# Tuning a nanobody against Ync, step by step

A proline interrupts a leucine-rich helical stretch of Ync, a protein from Pseudomonadota. Its ring leaves the backbone without an amide hydrogen, which can free nearby carbonyls from the usual helical hydrogen bonds. Here we follow mutations in a nanobody (VHH) modelled against this protein. All structures and changes in binding are computer predictions, not measurements.

Target sequence, possibly a single domain: MAFADVYKKQVALLLRVLPFVTDEECFALKGGTAINLFVRDMPRLSVDIDLTYVPVAPRAESLADIDAAMKRIVGKIEEKIPGAQVHETQKEGAIVKLVVRSQNVQIKIEVTPVLRGCVGVLAAC

Starting nanobody: QVQLVESGGGLVQAGGSLRLSCAASGRLLQFLVFGWFRQAPGKEREFVAAIVWGGGSTYYADSVKGRFTISRDNAKNTVYLQMNSLKPEDTAVYYCAAILDLGGPVTRPELYHYWGQGTQVTVSS

A model of the two together, with the target as the first chain:
């Protein structure tokens, strides 16, 4: 696959998926823009979107929110991107990683929970 | 989807000034690089200037540096190209284009995903 074709397909997939991710207000992109498509002027077949869960909530509530948000993202991808394949990875019963494939390119979406709320009582978490 | 509409082209005397506008609509505009390209009859489309929306970094072709200024208005979702000290060699159709800010080159027209329909600029002797 020629450089321009891989690049165009990656950009097209990113442009269709990224709005579904940014619609979830409980997520933020790590380090500002954590999307890097190029390695030494060559597009990759895979791109990582690294997210942080933003709200301050107990672990169980945070995982439930993450799972619900990820399921909404999957639903929108399956509805609006015909032929896209979505693979889910769970941790502790919550979807924490998605791999979205379309036309020989893919995007990985991964959420890292930020565990807060136990200031002064660390063992209670 | 992103849509781009150029305006502000016209006929101007050499040494004159003209300001082009690119009205953008759609989602996730804050993640885009906006570029101006131009194409003279019988020539390839060439890079003129680009602006990174998020950080405001700007880039210019050597042939326009010091004469042209790219800028943006966040409230109006509009990118401007102020063209001063115009020369007959600046005569072309000017296109607004946009691409995701992926850390790649901003000067290569084949990498831009969204394009306007163009606006004619004619500089008379």
């Amino acid at each position: 696959m020629a450089f321009a074709d891989v690049y165009k397909k990656q950009v097209a997939l990113l442009l269709r998926v990224l709005p579904f991710v940014t619609d979830e207000e409980c997520f933020a992109l790590k380090g500002g823009t954590a999307i890097n498509l190029f390695v030494r002027d060559m597009p990759r077949l895979s791109v990582d979107i690294d997210l942080t869960y933003v709200p301050v909530a107990p672990r169980a509530e945070s995982l439930a929110d993450i799972d619900a948000a990820m399921k909404r993202i999957v639903g929108k991808i399956e509805e609006k991107i015909p032929g896209a394949q979505v693979h889910e990875t769970q941790k502790e019963g919550a979807i924490v990683k998605l791999v979205v494939r379309s036309q020989n390119v893919q995007i990985k979406i991964e959420v890292t929970p930020v565990l807060r709320g136990c200031v002064g009582v660390l063992a209670a978490c | 989807q992103v849509q781009l509409v150029e305006s502000g082209g016209g006929l101007v005397q050499a040494g004159g000034s003209l300001r082009l506008s690119c009205a953008a609509s759609g989602r996730l505009l804050q993640f885009l690089v906006f570029g101006w390209f131009r194409q003279a009859p019988g020539k390839e489309r060439e890079f003129v200037a680009a602006i990174v929306w998020g950080g405001g970094s700007t880039y210019y072709a050597d042939s326009v540096k010091g004469r042209f200024t790219i800028s943006r208005d966040n409230a109006k979702n509009t990118v401007y190209l102020q063209m001063n000290s115009l020369k007959p060699e600046d005569t072309a159709v000017y296109y607004c284009a946009a691409i995701l800010d992926l850390g790649g080159p901003v000067t290569r027209p084949e990498l831009y995903h969204y394009w306007g329909q163009g606006t004619q600029v004619t500089v008379s002797s």

Residues are numbered sequentially along each chain, not by an antibody scheme. Every mutation is in the nanobody, and each step is compared with the reference, the best design so far. The first reference is the starting nanobody, which has no reliable placement on Ync and so no contacts we can assign.

## The CDR1 and CDR3 loops

Step 1 pairs F31E in CDR1 with L102R in CDR3, replacing hydrophobic side chains with charged ones. The predicted effect is negative, and the reference stays. The mutant has no dependable pose either. Charges are costly to bury, which may matter at either position.

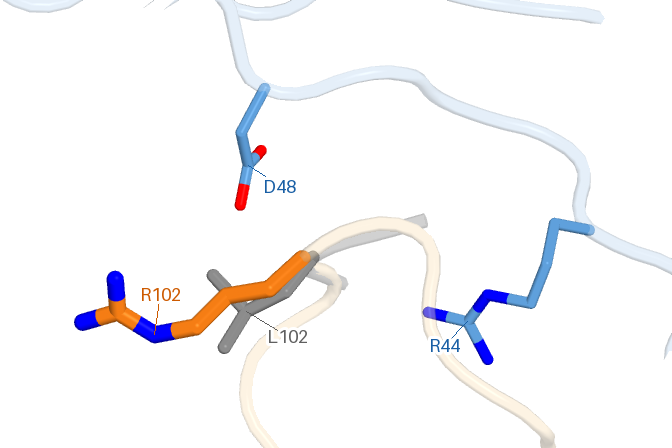
L102R near target Arg44 and Asp48, with the old binder laid onto the new pose; in close-ups the old side chain is gray, the new one orange and the target's residues blue. Only one of the repeated predictions is pictured each time, with dashes for its possible hydrogen bonds; only those that persist from model to model count as bonds in the text.

Step 2 swaps two CDR3 leucines for aromatics, L102Y and L111W. This design ranks lower and is dropped. Its placement remains uncertain, so we cannot tell whether either ring is too bulky.

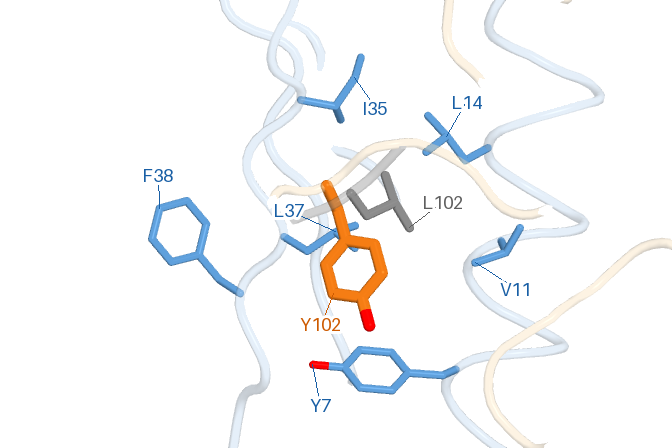
L102Y with target Tyr7, Val11, Leu14, Ile35, Leu37 and Phe38.

Step 3 tries L32F alone, enlarging a hydrophobic side chain in CDR1. Predicted binding is essentially unchanged, and Leu32 stays. The ring neither settles the pose nor carries an evident cost.

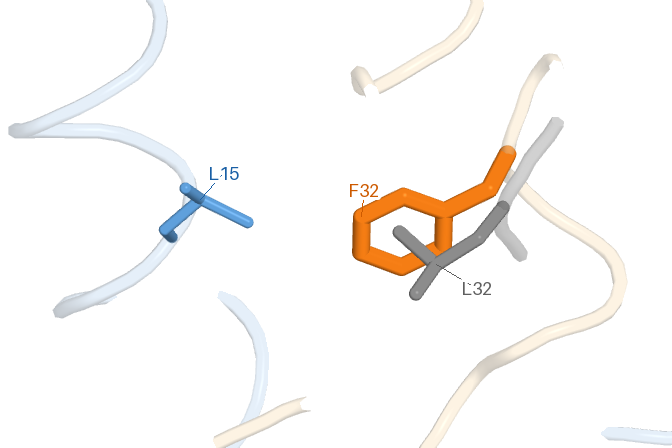
L32F beside target Leu15.

In step 4, F31K exchanges the CDR1 phenylalanine for a flexible, positively charged lysine. The modelled interaction gets weaker, so Phe31 is retained. There is still no trustworthy pose, but this single mutation suggests that position 31 prefers a nonpolar ring to a charge, consistent with step 1.

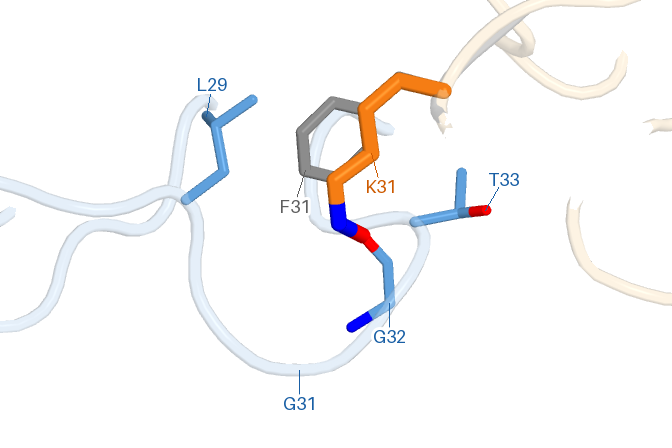
F31K near target Leu29, Gly31, Gly32 and Thr33, with the old binder laid onto the new pose.

Step 5 combines V106I and R108A in CDR3, adding a carbon at one position and removing a long, charged side chain at the other. The design ranks about level with the reference and is not adopted. Its pose is unresolved, and the mutations could be individually neutral or could cancel.

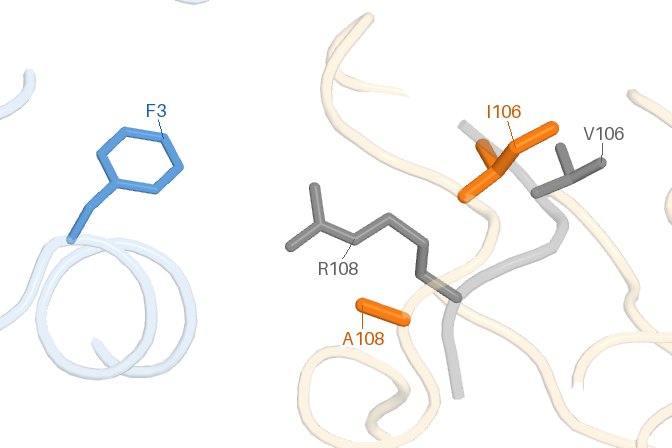
V106I and R108A with target Phe3.

Step 6 puts tyrosines in place of two aliphatic CDR3 residues, through I99Y and L102Y. The pair is expected to hurt and is set aside, again without a clear docking position. Tyr102 has now appeared in two lower-ranking designs, though never alone.

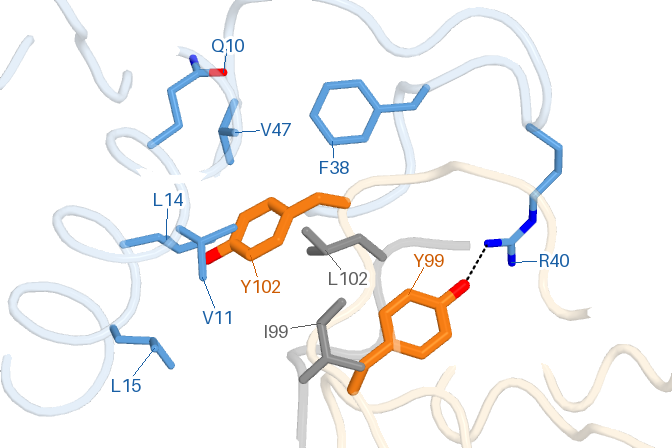
I99Y and L102Y with target residues including Val11, Leu14, Leu15 and Phe38.

Step 7 joins P105G to V106I, trading a rigid CDR3 proline for flexible glycine and enlarging its neighbor. Predicted binding barely moves, and the reference holds. The added freedom does not appear to help the loop find a definite position.

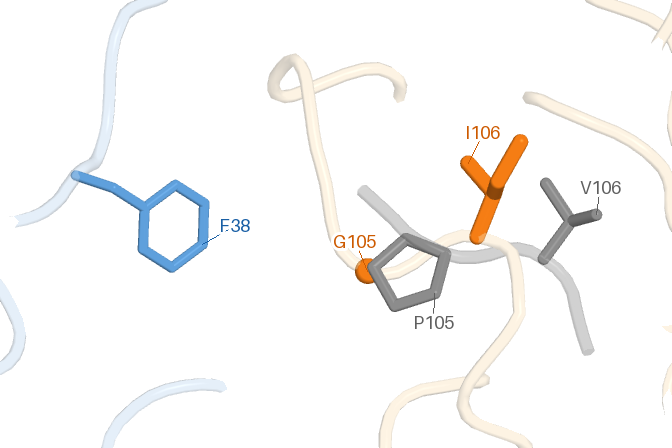
P105G and V106I near target Phe38.

Step 8 makes L100F and D101A, introducing a ring and removing the adjacent negative charge in CDR3. Predicted binding is reduced, and neither mutation is kept. With no credible pose, contacts cannot tell us which is responsible.

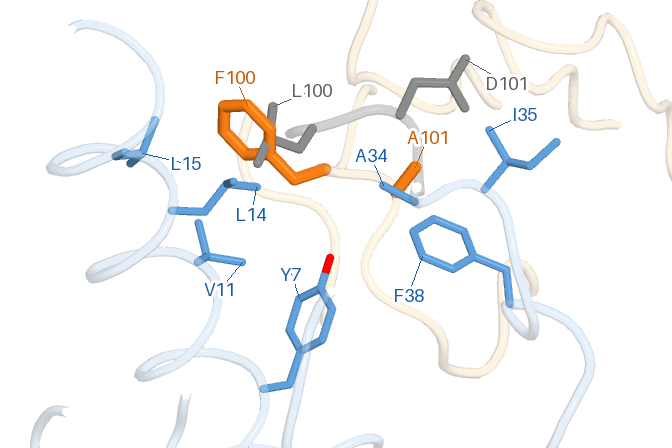
L100F and D101A with target residues including Val11, Leu14, Ala34 and Ile35.

Step 9 shrinks Leu102 to serine and replaces the polar ring of His113 with a nonpolar one: L102S and H113F, both in CDR3. The predicted effect is positive, and this design becomes the reference.

The nanobody now has a well-defined pose. Its Ser102 lies against target Leu37 and Phe38 in a loop, while its Phe113 rests on Lys8 and Val11 in a helix. Plausibly, the small serine lets CDR3 approach closely while the phenylalanine covers hydrophobic surface, but their contributions cannot be separated.

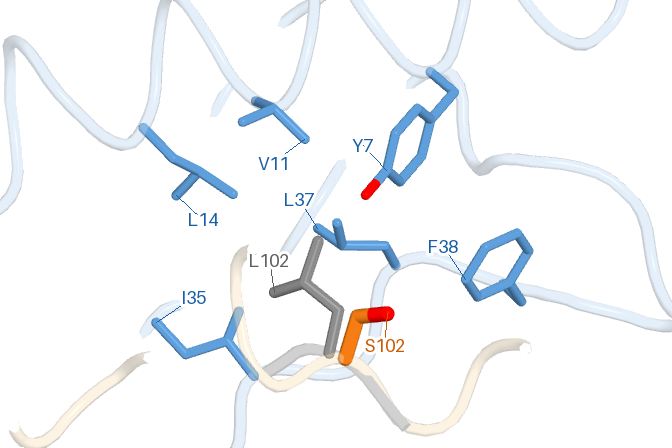
L102S with target residues including Ile35, Leu37 and Phe38.

## CDR3 along the target's helix and loop

Step 10 introduces D101N and Y114L. In the reference, the nanobody's Asp101 touches target Ala34 and forms a backbone-to-backbone hydrogen bond with Ile35, while its Tyr114 leans on target Leu15. The modelled interaction gets much stronger, and both mutations are carried forward.

Asn101 makes the same contacts as aspartate, and Leu114 has no persistent contact with Ync. Elsewhere, the nanobody's Arg27 gains a hydrogen bond to the backbone of target Pro19, and its Leu100 reaches target Val11. A neutral amide may be easier to bury than a carboxylate, or removing the tyrosine may let the nanobody settle differently. Neither explanation is tested alone.

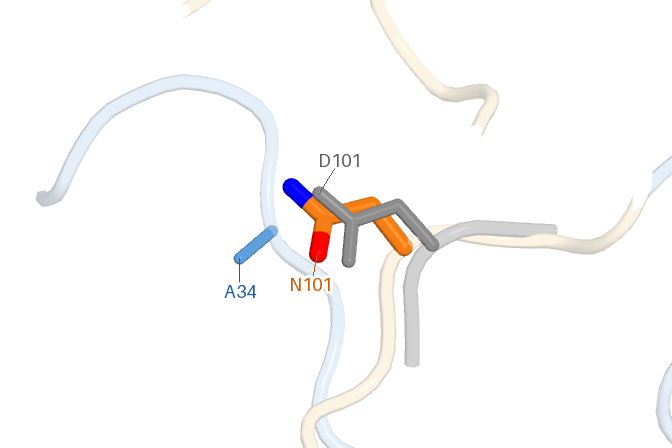
D101N beside target Ala34.

Step 11 tests N101L with L111P. Asn101 holds the contacts with target Ala34 and Ile35 just described. The nanobody's Leu111 sits against target Phe3 and Tyr7, and its backbone hydrogen-bonds to Tyr7. The mutant ranks far lower and is discarded.

The pose is no longer reliable. Proline restricts the backbone and cannot donate a hydrogen bond, so it may disturb the arrangement at Tyr7. Leucine at 101 also gives up a polar group that could help shape CDR3.

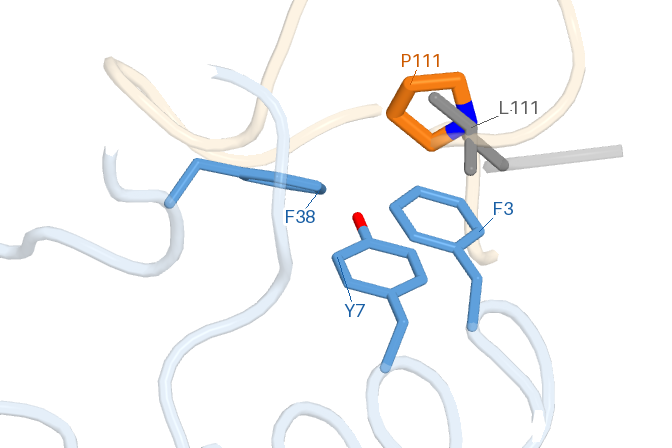
L111P with target Phe3, Tyr7 and Phe38.

## CDR1 beside the target's Leu18 and Thr33

Step 12 moves to CDR1 with L28F and Q30T. The nanobody's Leu28 covers target Leu18 and Pro19, while its Gln30 lies against target Thr33 and hydrogen-bonds to it through the glutamine's backbone. Predicted binding is sharply reduced, leaving the reference in place.

No convincing pose survives. Phenylalanine may fit poorly where leucine sat, and threonine, which branches close to the backbone, may change the local shape of CDR1.

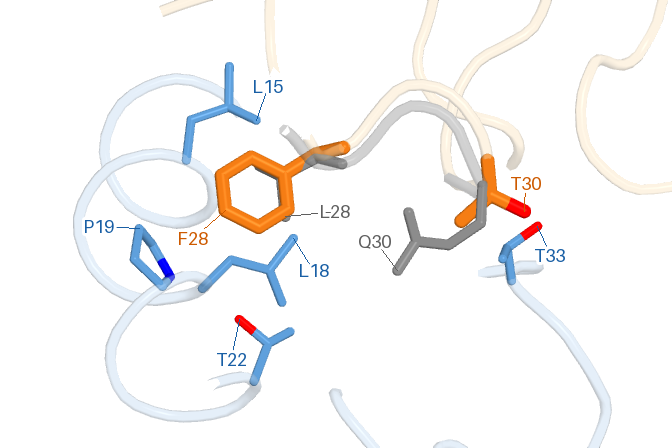
L28F and Q30T with target Leu15, Leu18, Pro19, Thr22 and Thr33.

Step 13 makes the single mutation F31H. The nanobody's Phe31 nestles among target Leu18, Thr22, Leu29, Thr33 and Ile35, where helix, strand and loop meet. The predicted effect is strongly negative, and phenylalanine stays.

His31 still touches Leu18 and Thr33 and adds a hydrogen bond to the Thr33 backbone, but it loses Thr22, Leu29 and Ile35. The new bond apparently cannot repay the lost hydrophobic packing. Together with the earlier lysine and glutamate variants, this points to a pocket that favors a large nonpolar side chain.

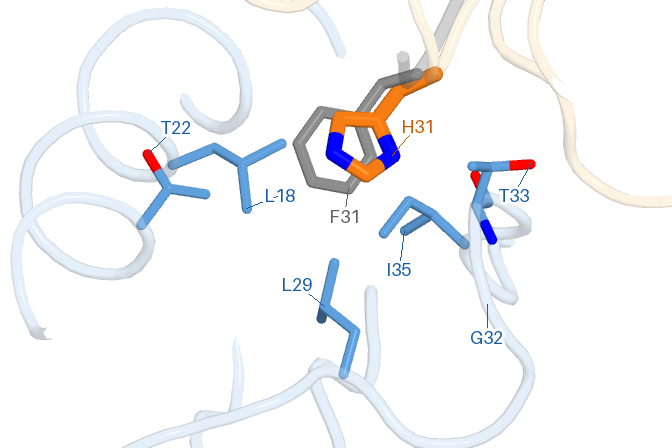
F31H among target Leu18, Thr22, Leu29, Gly32, Thr33 and Ile35.

## Both loops across the site

Step 14 restores two starting residues with N101D and S102L. In the reference, Asn101 meets target Ala34 and Ile35, and Ser102 touches target Leu37. The modelled interaction gets far weaker, so the reversions are not kept.

Leu102 still reaches Leu37, but Asp101 has no lasting contact with Ync. CDR1 suffers too: Arg27 loses its bond to target Pro19, and Gln30 loses both its bond and its packing with target Thr33. Charge at 101, bulk at 102 or both may shift the whole nanobody.

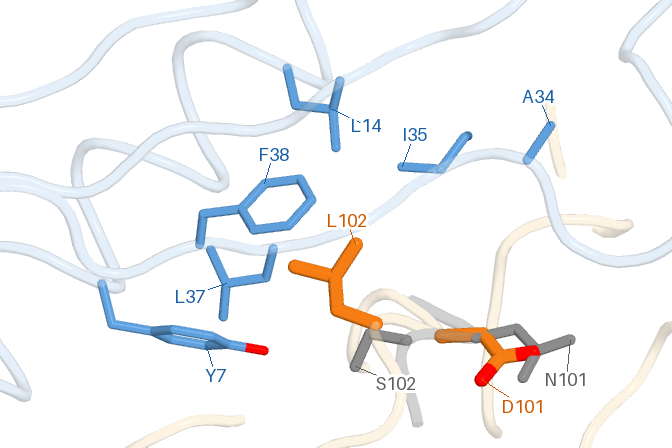
N101D and S102L with target Tyr7, Leu14, Ala34, Ile35, Leu37 and Phe38.

Step 15 pairs N101D with F113L. Asn101 again starts from its contacts with target Ala34 and Ile35, while the nanobody's Phe113 now spans target Val11 and Leu15. The combination is expected to hurt greatly, and the reference stands.

Asp101 only grazes Ile35, and Leu113 lies against Lys8, Val11 and Ala12 of the target. Other contacts appear: the nanobody's Ile99 meets target Tyr7, its Leu111 meets Ala4, and its Glu110 backbone hydrogen-bonds to Lys8. Yet the same CDR1 contacts vanish as in step 14. The shared Asp101 is a likely suspect, and the added contacts near the target's N-terminus seem a poor substitute.

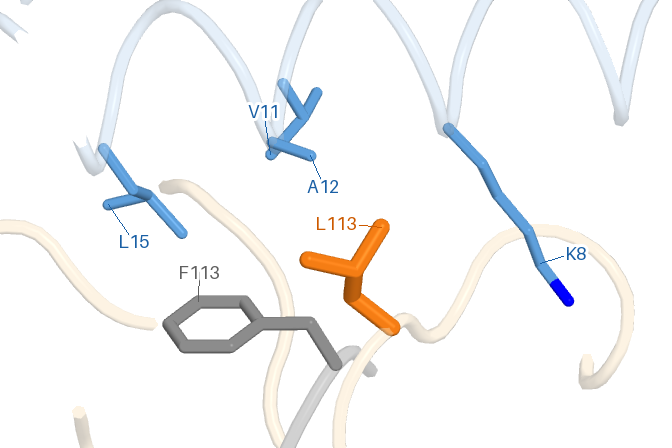
F113L with target Lys8, Val11, Ala12 and Leu15.

Step 16 combines Q30Y in CDR1 with F113L in CDR3. Gln30 supplies packing and a backbone hydrogen bond at target Thr33, and Phe113 covers target Val11 and Leu15. This design ranks well below the reference and is abandoned.

Its placement becomes uncertain. Tyrosine might crowd Thr33, or leucine might cover the helix less well than a ring does, as step 15 also allows.

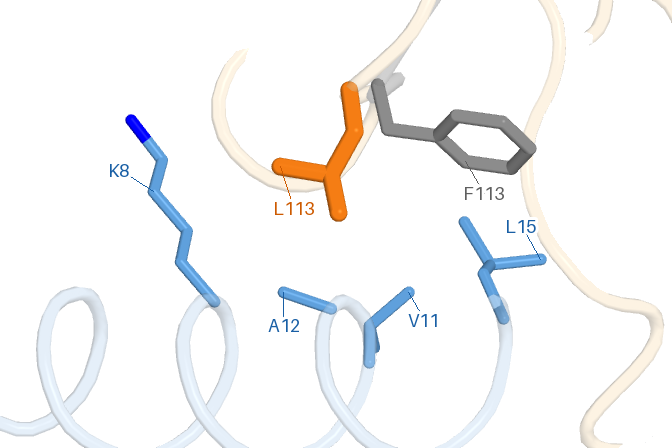
F113L beside target Lys8, Val11, Ala12 and Leu15.

Step 17 applies L28V and Q30T, shortening the CDR1 side chains that rest on target Leu18 and Pro19 and on target Thr33, respectively. Predicted binding is greatly reduced, and the reference is unchanged.

Again the model cannot place the nanobody with confidence. Both a larger and a smaller residue at 28 have fared badly, but each came with Thr30, which could account for both results.

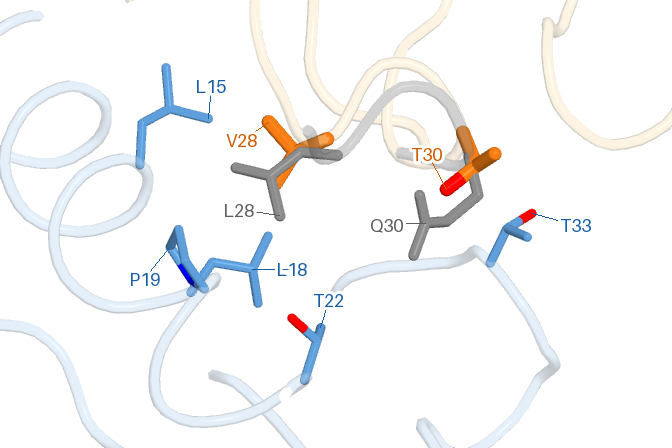
L28V and Q30T near target Leu15, Leu18, Pro19, Thr22 and Thr33.

Step 18 makes L100F alone. The nanobody's Leu100 sits in CDR3 against target Val11, Leu14 and Leu37. Predicted binding is improved, and the mutant becomes the reference.

Phe100 keeps those partners and also reaches Leu15, so the larger ring probably fills this hydrophobic patch more completely. The same mutation was part of a lower-ranking design in step 8, where it came with D101A and lacked the later changes. A result for a pair need not hold for one of its members in another background.

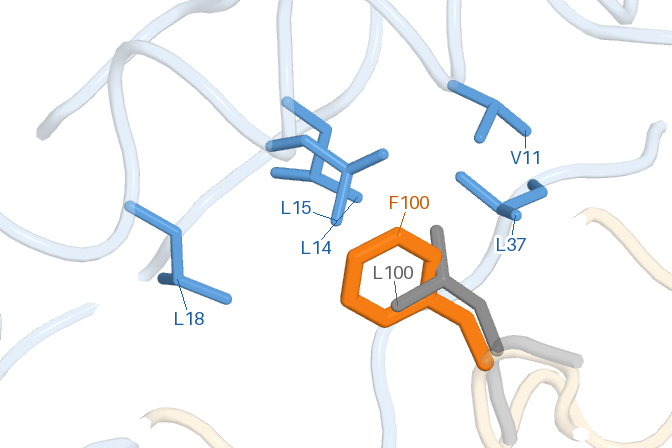
L100F among target Val11, Leu14, Leu15, Leu18 and Leu37.

## The assembled interface

The best design overall comes from step 18 and carries L100F, D101N, L102S, H113F and Y114L, all in CDR3. It ranks far higher than the starting nanobody, and its interface is predicted with confidence.

Final nanobody: QVQLVESGGGLVQAGGSLRLSCAASGRLLQFLVFGWFRQAPGKEREFVAAIVWGGGSTYYADSVKGRFTISRDNAKNTVYLQMNSLKPEDTAVYYCAAIFNSGGPVTRPELYFLWGQGTQVTVSS

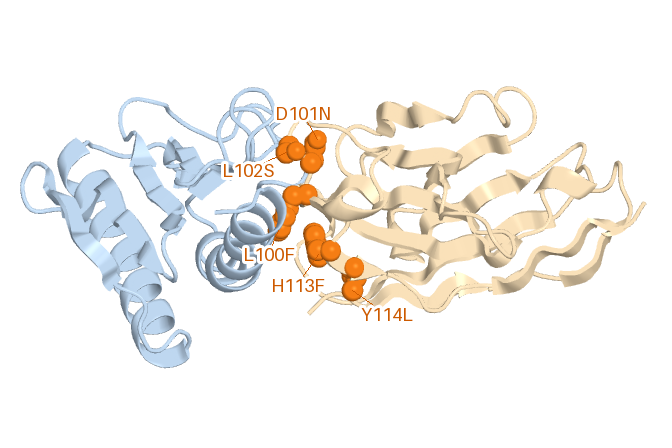
The final complex, with the target in pale blue, the binder in pale orange and side chains that differ from the start as orange spheres.

The predictions favor a binder that covers the hydrophobic face of Ync with nonpolar rings. The nanobody's Phe31 fills the pocket between target Leu18, Leu29 and Ile35, and its Phe100 covers target Val11, Leu14, Leu15 and Leu37. Single mutations support both choices. The nanobody's Phe113, on target Val11 and Leu15, and its Leu28 and Leu111, on Leu18 and Pro19 and on Phe3 and Tyr7 respectively, extend the nonpolar packing, though they were only changed in pairs.

Beside the target loop, the favored residues are neutral and polar: the nanobody's Gln30 at Thr33, Asn101 at Ala34 and Ile35, and small Ser102 at Leu37 and Phe38. Along the target helix, the nanobody's Arg27 hydrogen-bonds to Thr22 and the Pro19 backbone and forms a salt bridge with Asp23.

The clearest thing to avoid is a polar or charged side chain at binder position 31. With less certainty, because they come from paired mutations, the predictions also disfavor aspartate at 101, bulky residues at 102, threonine or tyrosine at 30, proline at 111 and leucine at 113.